# Nanobody variants against a TfoX C-terminal domain

The surface covered by the nanobody was a mostly helical face of a bacterial TfoX C-terminal domain-containing protein. It combined a stretch of small nonpolar residues and charged side chains with a neighboring patch of leucines, prolines and a histidine. All structures and binding effects described here were inferred by computation, and none was observed experimentally.

Target sequence: MRERPISALPNLGPKTAEWLAAVGITSEAELRAIGPVEAWQRLKAAQPELITVNALYALHGALTNQHWAALPQDLRALLRKDAGVE

Starting nanobody: EVQLVESGGGLVQPGGSLRLSCAASGRTSSITAMAWYRQAPGKGRELVAGIVRGGSTFYADSVKGRFTISRDNAKNTLYLQMNSLRPEDTAVYYCVANVRVLVSPRPLVFIFKKYWGQGTLVTVSS

This is the structural model for those sequences.
């Protein structure tokens, strides 16, 4: 099975891959095992002024092959609750 | 939902070995990844090793070459073989499953949730 670089996943680019690497997440397998909520929490803790909930939606969509802007509002609300934002 | 039961912790001398087991039950077909985390006294939880459904593994730098994660798919059991143990490996070790949970069938919507075991204590001490 071939692993893609994080920057090749949907919604994620080179900048986000750099941010994830800075918090110790460097592979698609690692991101999938950690999950989008914990990954977001690490990013938010490291860069609280730069990281927004849009990154949470982007991470979820990367793992479900969905564009972050297309996620239903009910799903976005559940993600915010899981991440501790609400 | 998924239940996780760890076993195999205990007291061991430096340089020794232990094998942790984690039996998964319930809706195990929804598990997308499993991992071991640990929490030493006075410290936060840290990811130790993980394995995804496709078989790819990863390890924290502090355990590479000493720990091996594996999964027996027939038994739905996750293992962590810990060799060359050091006092700094002393911690409560937790089995974790990242589970894809269906929220809505129309439109098809999933979320991911973590399920945690109760933890098993590993003490490395003379």
């Amino acid at each position: 099975m071939r692993e893609r670089p994080i920057s090749a996943l949907p919604n994620l680019g080179p900048k986000t891959a750099e941010w994830l690497a800075a918090v110790g997440i460097t592979s698609e397998a690692e991101l999938r095992a950690i999950g989008p909520v914990e990954a977001w929490q690490r990013l938010k803790a490291a860069q609280p002024e730069l990281i927004t909930v849009n990154a949470l939606y982007a991470l979820h969509g990367a793992l479900t092959n969905q564009h972050w802007a297309a996620l239903p509002q009910d799903l976005r609300a559940l993600l915010r609750k899981d991440a501790g934002v609400e | 939902e998924v239940q996780l039961v760890e076993s195999g912790g205990g007291l061991v001398q430096p340089g020794g070995s232990l094998r942790l087991s984690c039996a998964a039950s319930g809706r195990t077909s929804s598990i997308t990844a499993m991992a071991w985390y640990r929490q030493a006294p006075g410290k936060g939880r840290e990811l130790v090793a993980g394995i995804v459904r496709g078989g790819s593994t990863f390890y924290a730098d502090s355990v590479k070459g000493r720990f091996t994660i594996s999964r027996d798919n027939a038994k739905n059991t996750l293992y962590l073989q810990m060799n060359s143990l050091r006092p700094e490996d002393t911690a409560v070790y937790y089995c974790v499953a990242n589970v894809r949970v269906l929220v809505s069938p129309r439109p098809l919507v999933f979320i991911f949730k973590k399920y945690w075991g109760q933890g098993t204590l590993v003490t490395v001490s003379s």

Residues are numbered sequentially along each chain, without an antibody numbering scheme. Of the binder's three recognition loops, CDR1 placed Ala33 against the target's own Ala33, while CDR2 covered target Ala29, Glu30 and Ala33. The long CDR3 reached from target Arg32 across His60 to Leu75 and Leu78. In the binder framework, Tyr37 hydrogen-bonded to target Glu38, and Leu47 rested on target Ile34. Each variant was built on the running best and compared with it.

## Asparagine 98 to arginine

This CDR3 mutation ranked far worse than the start and was dropped. Binder Asn98 had hydrogen-bonded to the backbone of target Arg32, whereas the variant could not be placed reliably on the target. Arginine can also donate hydrogen bonds, but it was probably too long for a site so near the target's main chain.

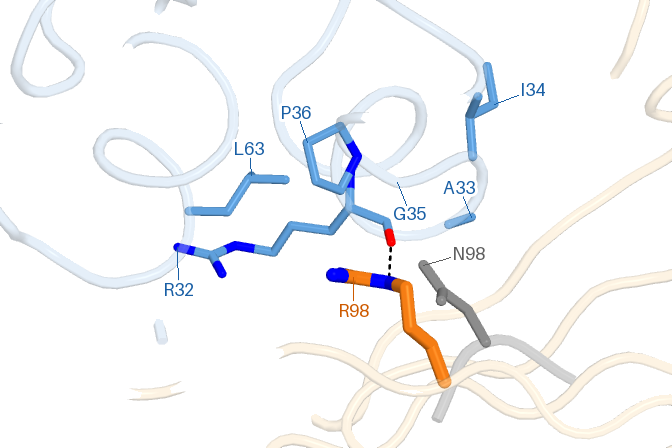
Asparagine 98 to arginine near target Arg32, Ala33 and Pro36, with the old side chain gray, the new one orange and target residues blue. The close-ups each come from a single predicted structure, whose polar contacts are dashed; the text goes by what most predictions agree on, which may be fewer bonds.

## Serine 56 to asparagine and threonine 57 to methionine

The predicted effect of this CDR2 pair was positive, and it became the running best. Binder Ser56 had only grazed target Ala29, while Asn56 hydrogen-bonded to the backbone of target Met1. Binder Thr57 had lacked a steady partner, and Met57 brushed target Ala29. The longer side chains may have extended the interface, though their contributions could not be separated.

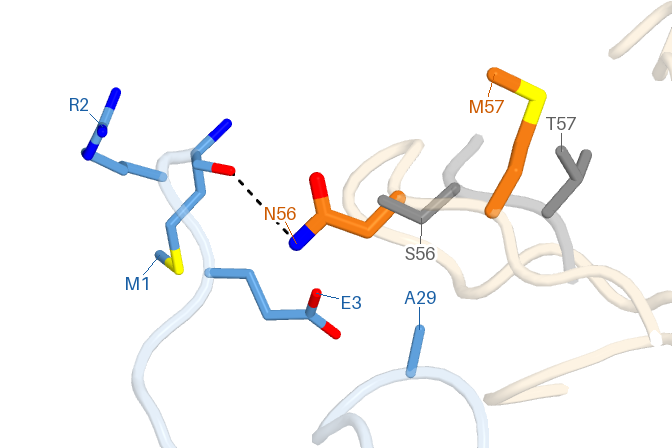
Serine 56 to asparagine and threonine 57 to methionine, with target Met1, Arg2, Glu3 and Ala29.

## Valine 103 to threonine and phenylalanine 110 to alanine

These CDR3 mutations were computed to be strongly unfavorable and were discarded. Binder Val103 had packed against target Leu78, and the backbone of Phe110 had hydrogen-bonded to target His60. No dependable complex emerged afterward. Threonine brings a hydroxyl to a nonpolar contact and alanine removes a large ring, so either change could have contributed.

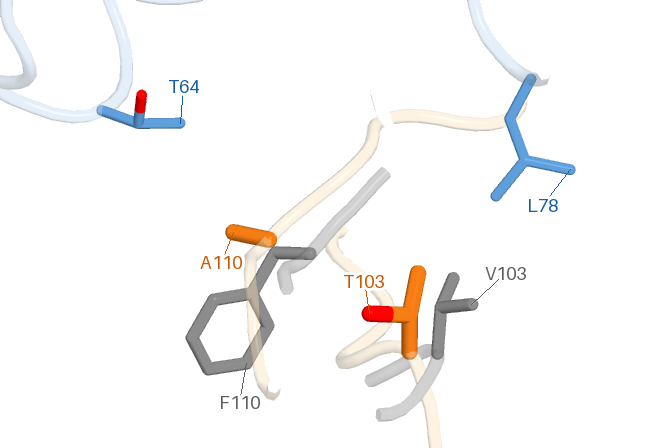
Valine 103 to threonine and phenylalanine 110 to alanine, with target Thr64 and Leu78.

## Arginine 53 to glutamate

Reversing this CDR2 charge ranked better, and the mutation was carried forward. Neither side chain touched the target steadily, and binder Asn56 lost its hydrogen bond to target Met1, so the contacts did not explain the gain. Longer-range electrostatics or a change in loop shape remained possible causes.

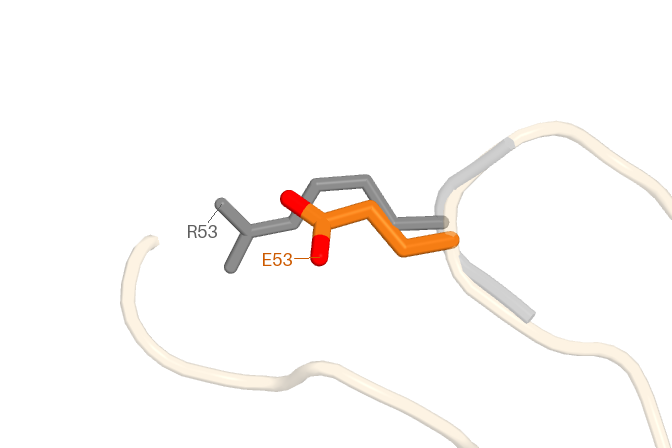
Arginine 53 to glutamate, with no target residue near enough to draw.

## Phenylalanine 58 to valine and phenylalanine 110 to alanine

The variant ranked about level with the running best, which stayed in place. In CDR2, Val58 kept the ring's contacts with target Ala29 and Glu30 but lost Ala33, while binder Val52 gained packing on target Arg32 and Ala33, perhaps in compensation. In CDR3, Ala110 lost the backbone bond to target His60 and only skimmed that residue and Leu75. Tolerance of alanine here cast suspicion on Thr103 in the earlier pair.

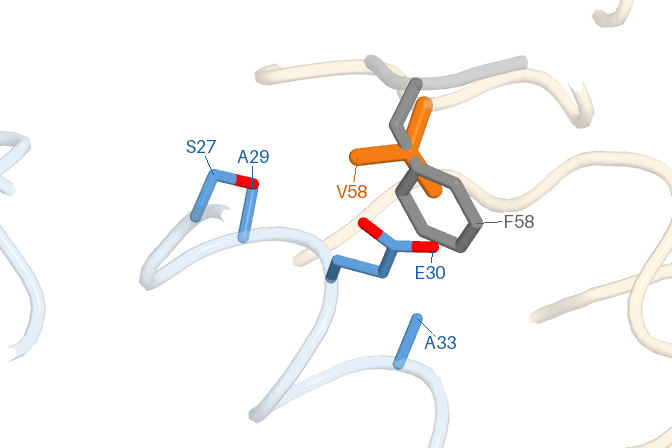
Phenylalanine 58 to valine beside target Ser27, Ala29, Glu30 and Ala33.

## Phenylalanine 110 to tyrosine

The predicted effect was neutral, and tyrosine was not adopted. Both versions of this CDR3 residue made the same hydrogen bond to target His60. Because that bond came from the binder's main chain, a hydroxyl at the far end of the ring presumably had little bearing on it.

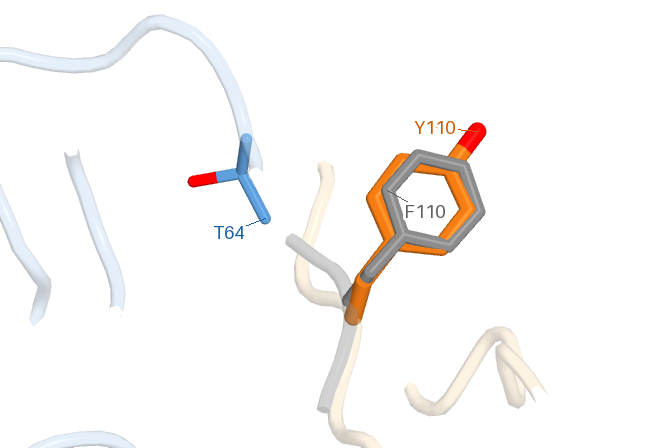
Phenylalanine 110 to tyrosine beside target Thr64.

## Phenylalanine 58 to lysine and leucine 108 to tyrosine

This pair ranked far worse and was set aside. Binder Phe58 had covered target Ala29, Glu30 and Ala33, and the backbone of Leu108 in CDR3 had hydrogen-bonded to target Gln66. The variant had no trustworthy bound arrangement. Despite the nearby glutamate, lysine may have been a poor cover for two alanines, but the tyrosine could also have been responsible.

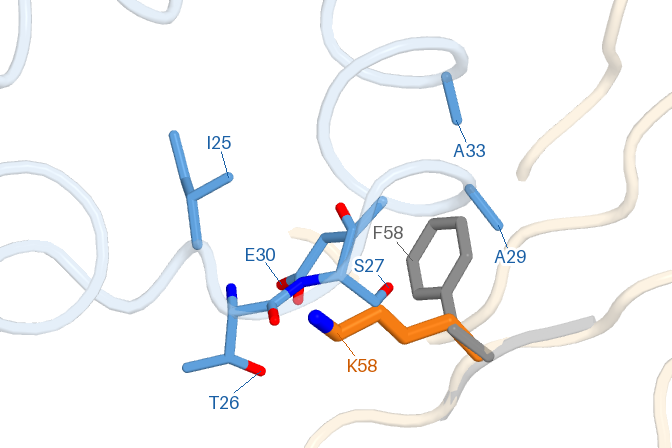
Phenylalanine 58 to lysine, overlaid on the earlier design's pose near target Ala29, Glu30 and Ala33.

## Asparagine 56 to threonine

The ranking hardly moved with this CDR2 mutation, so Asn56 was retained. Its light touches on target Met1, Glu3 and Ala29 gave way to firmer packing of Thr56 on Ala29. Threonine's methyl group suits an alanine neighbor, but the exchange appeared to be an even one.

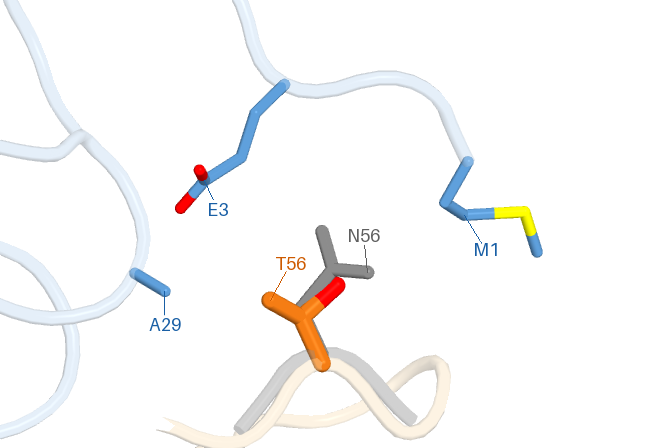
Asparagine 56 to threonine with target Met1, Glu3 and Ala29.

## Phenylalanine 58 to arginine and phenylalanine 110 to threonine

Together these had a large negative predicted effect, and neither was kept. Binder Phe58 had packed around target Ala29 and Phe110 had bonded to target His60, but the new complex was too uncertain to read. A second setback with a positive charge at position 58 suggested a preference for nonpolar side chains, although branched threonine might also have disturbed the CDR3 backbone.

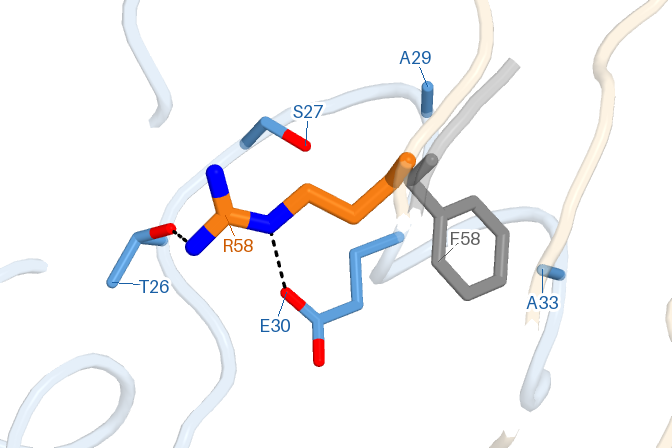
Phenylalanine 58 to arginine near target Ser27, Ala29, Glu30 and Ala33.

## Proline 107 to phenylalanine and leucine 108 to serine

These adjacent CDR3 mutations were computed to be roughly neutral, leaving the running best unchanged. Binder Pro107 had brushed target Pro72, and Leu108 had made its backbone bond to target Gln66. Neither replacement held a steady contact, which suggested that this part of the loop contributed little to predicted binding.

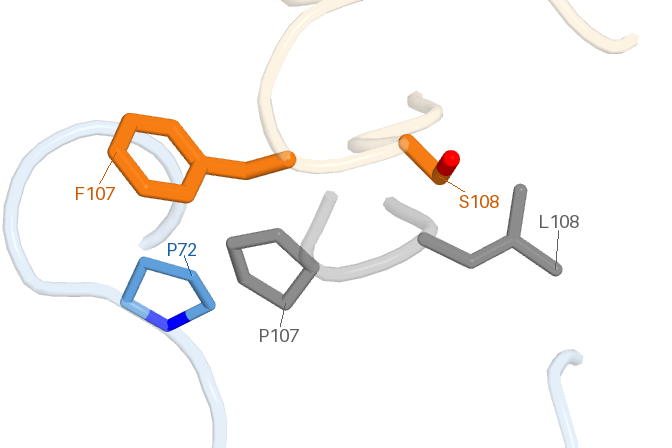
Proline 107 to phenylalanine and leucine 108 to serine, with target Pro72.

## Valine 109 to isoleucine and lysine 114 to proline

The variant ranked much worse and went no further. In CDR3, Val109 had packed against target Pro72 and Leu75. Binder Lys114 had rested on target Ile34, hydrogen-bonded to its backbone and formed a salt bridge with Glu38. No reliable placement remained. Proline removes the charge and constrains the main chain, making it the likelier cause, though it was not tested alone.

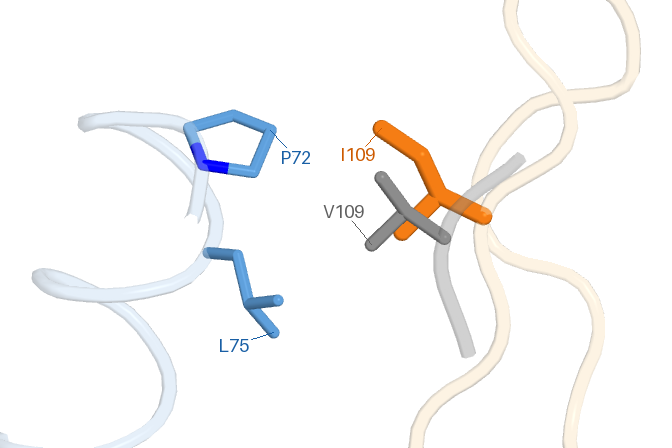
Valine 109 to isoleucine beside target Pro72 and Leu75.

## Phenylalanine 58 to asparagine and valine 109 to phenylalanine

This combination was computed to be highly unfavorable and was rejected. Without a credible complex, only the old contacts offered clues. Asparagine would put a polar amide where binder Phe58 had covered target Ala29 and Ala33. Phenylalanine might crowd the space against target Pro72 and Leu75 that binder Val109 had filled.

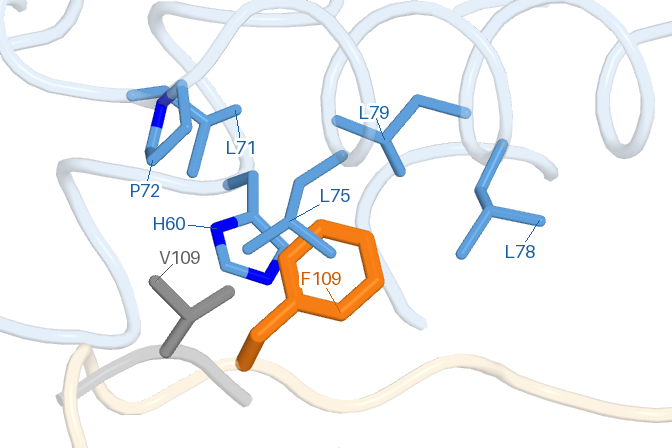
Valine 109 to phenylalanine among target His60, Pro72, Leu75 and Leu79.

## Alanine 33 to glutamate and valine 52 to arginine

The predicted effect was strongly negative, so both original residues stayed. Binder Ala33 in CDR1 had met target Ala33, and Val52 in CDR2 had met target Ala29. The variant found no well-defined position on the target, plausibly because two long, charged side chains were hard to fit into these close nonpolar contacts.

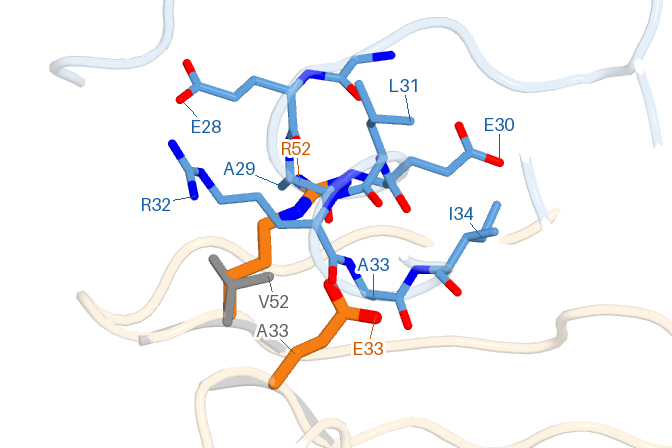
Alanine 33 to glutamate and valine 52 to arginine, overlaid on the earlier design's pose near target Ala29, Arg32 and Ala33.

## Valine 52 to aspartate and leucine 108 to isoleucine

This pair ranked about the same as the running best and was not taken up. Binder Asp52 preserved the packing on target Ala29 but lay near the like charge of Glu3, while binder Ile108 lost the bond to target Gln66. New packing of binder Ala33 on target Arg32, and of binder Asn56 on target Glu3, may have offset those costs.

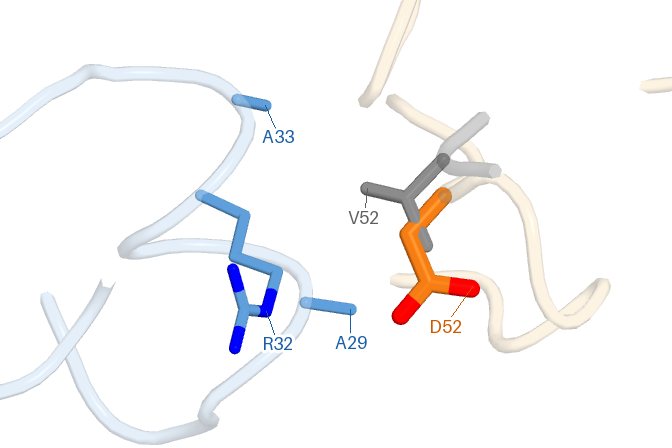
Valine 52 to aspartate with target Ala29, Arg32 and Ala33.

## Phenylalanine 112 to asparagine

On its own, this CDR3 mutation ranked far worse, and phenylalanine was kept. The ring had packed among target Pro36, His60, Leu63 and Thr64, whereas Asn112 reached only Pro36. A small polar amide probably left this largely nonpolar site underfilled. Added contacts from binder Leu47 to target Ala33 and binder Val52 to target Arg32 did not make up the loss.

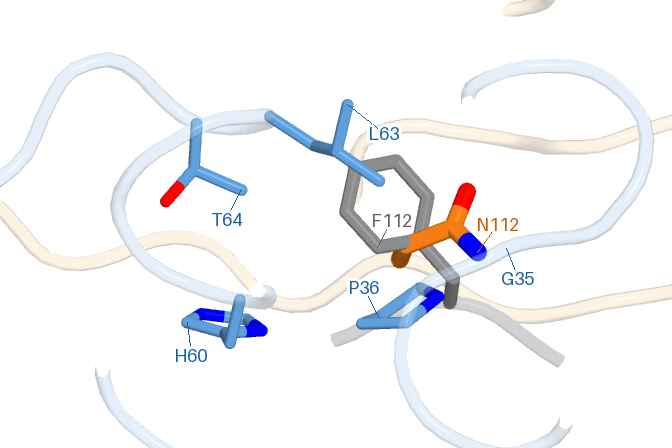
Phenylalanine 112 to asparagine among target Pro36, His60, Leu63 and Thr64.

## Phenylalanine 58 to valine and arginine 106 to asparagine

The pair was computed to be favorable and became the running best. Binder Val58 again held target Ala29 and Glu30 while giving up Ala33, and binder Val52 again gained target Arg32 and Ala33. Binder Phe110 also settled against target Thr64. Position 106 in CDR3 had no steady contact before or after. Closer packing may have helped, but neither mutation could be credited alone.

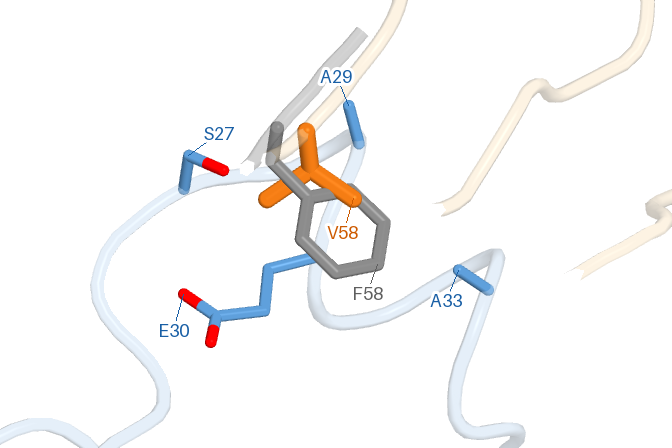
Phenylalanine 58 to valine with target Ser27, Ala29, Glu30 and Ala33.

## Valine 52 to glutamate and lysine 114 to phenylalanine

A large negative predicted effect ruled this variant out. Binder Val52 had covered target Ala29, Arg32 and Ala33, and binder Lys114 had bonded to target Ile34 and Glu38. The new contacts could not be modelled with confidence. Since position 52 had tolerated aspartate, loss of the lysine was the stronger suspect, although the longer glutamate might have fitted less well.

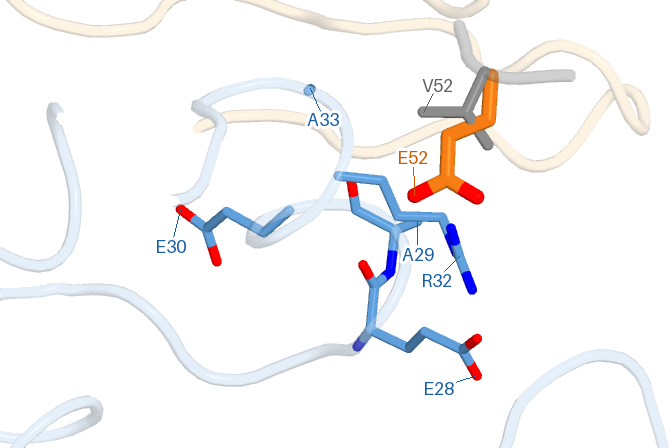
Valine 52 to glutamate, overlaid on the earlier design's pose near target Ala29, Arg32 and Ala33.

## Methionine 57 to tryptophan and lysine 114 to glutamate

These mutations ranked far worse and were not carried forward. Met57 in CDR2 had no steady partner by then, whereas binder Lys114 had still engaged target Ile34 and Glu38. No convincing complex was obtained. Glutamate would turn the salt bridge into a repulsion, a likely explanation, though an effect of the bulky tryptophan was not excluded.

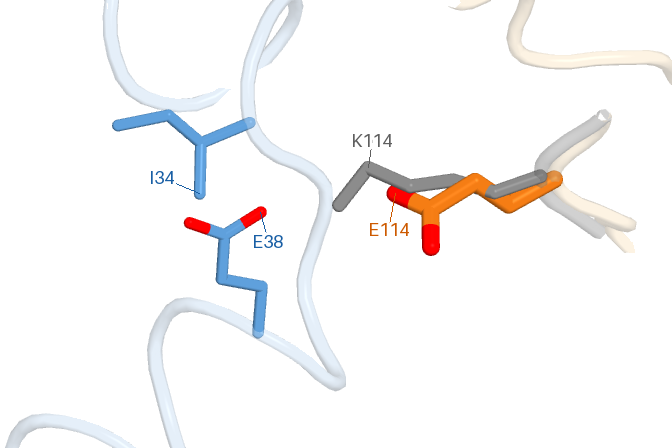
Lysine 114 to glutamate, overlaid on the earlier design's pose beside target Ile34 and Glu38.

## The resulting design

The best design overall combined arginine 53 to glutamate, serine 56 to asparagine, threonine 57 to methionine, phenylalanine 58 to valine and arginine 106 to asparagine. It ranked far better than the start, and its interface was predicted with moderate confidence.

Final nanobody: EVQLVESGGGLVQPGGSLRLSCAASGRTSSITAMAWYRQAPGKGRELVAGIVEGGNMVYADSVKGRFTISRDNAKNTLYLQMNSLRPEDTAVYYCVANVRVLVSPNPLVFIFKKYWGQGTLVTVSS

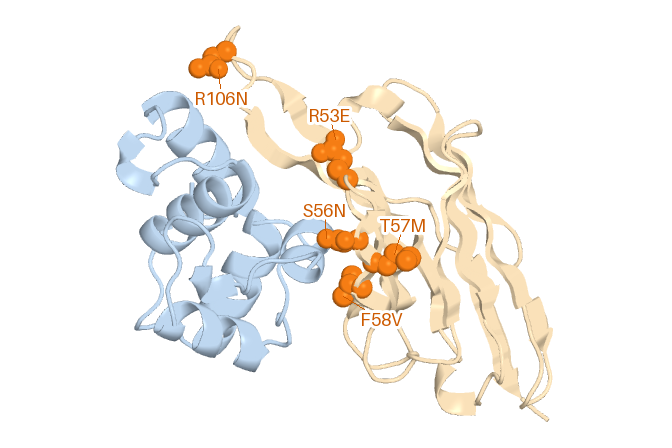
The whole final complex, with the target pale blue, the binder pale orange and side chains that differ from the start as orange spheres.

## What this target wants from a binder

The predictions most clearly favored a large nonpolar ring at binder position 112, among target Pro36, His60, Leu63 and Thr64, and a compact hydrogen-bonding residue at 98, against the backbone of target Arg32 and Ala33. Paired mutations also pointed to lysine at 114, opposite target Glu38, and more tentatively to valines at 103 and 109 against the target's leucines. Framework Tyr37 and Leu47 kept their contacts but were never varied.

In CDR2, the predictions favored nonpolar cover for the target's alanines, with valine at 52 and valine or phenylalanine at 58. Binder positions 56, 107, 108 and 110 each tolerated some substitution. Two improvements included removal of an arginine that lacked steady target contact, so residues outside the interface also deserved attention.

The changes to avoid, by these predictions, were arginine at 98 and a small polar residue at 112. With less certainty, since they came only in pairs, the same applied to losing Lys114, placing charged or polar residues at 58, and introducing long charged side chains at binder positions 33 and 52.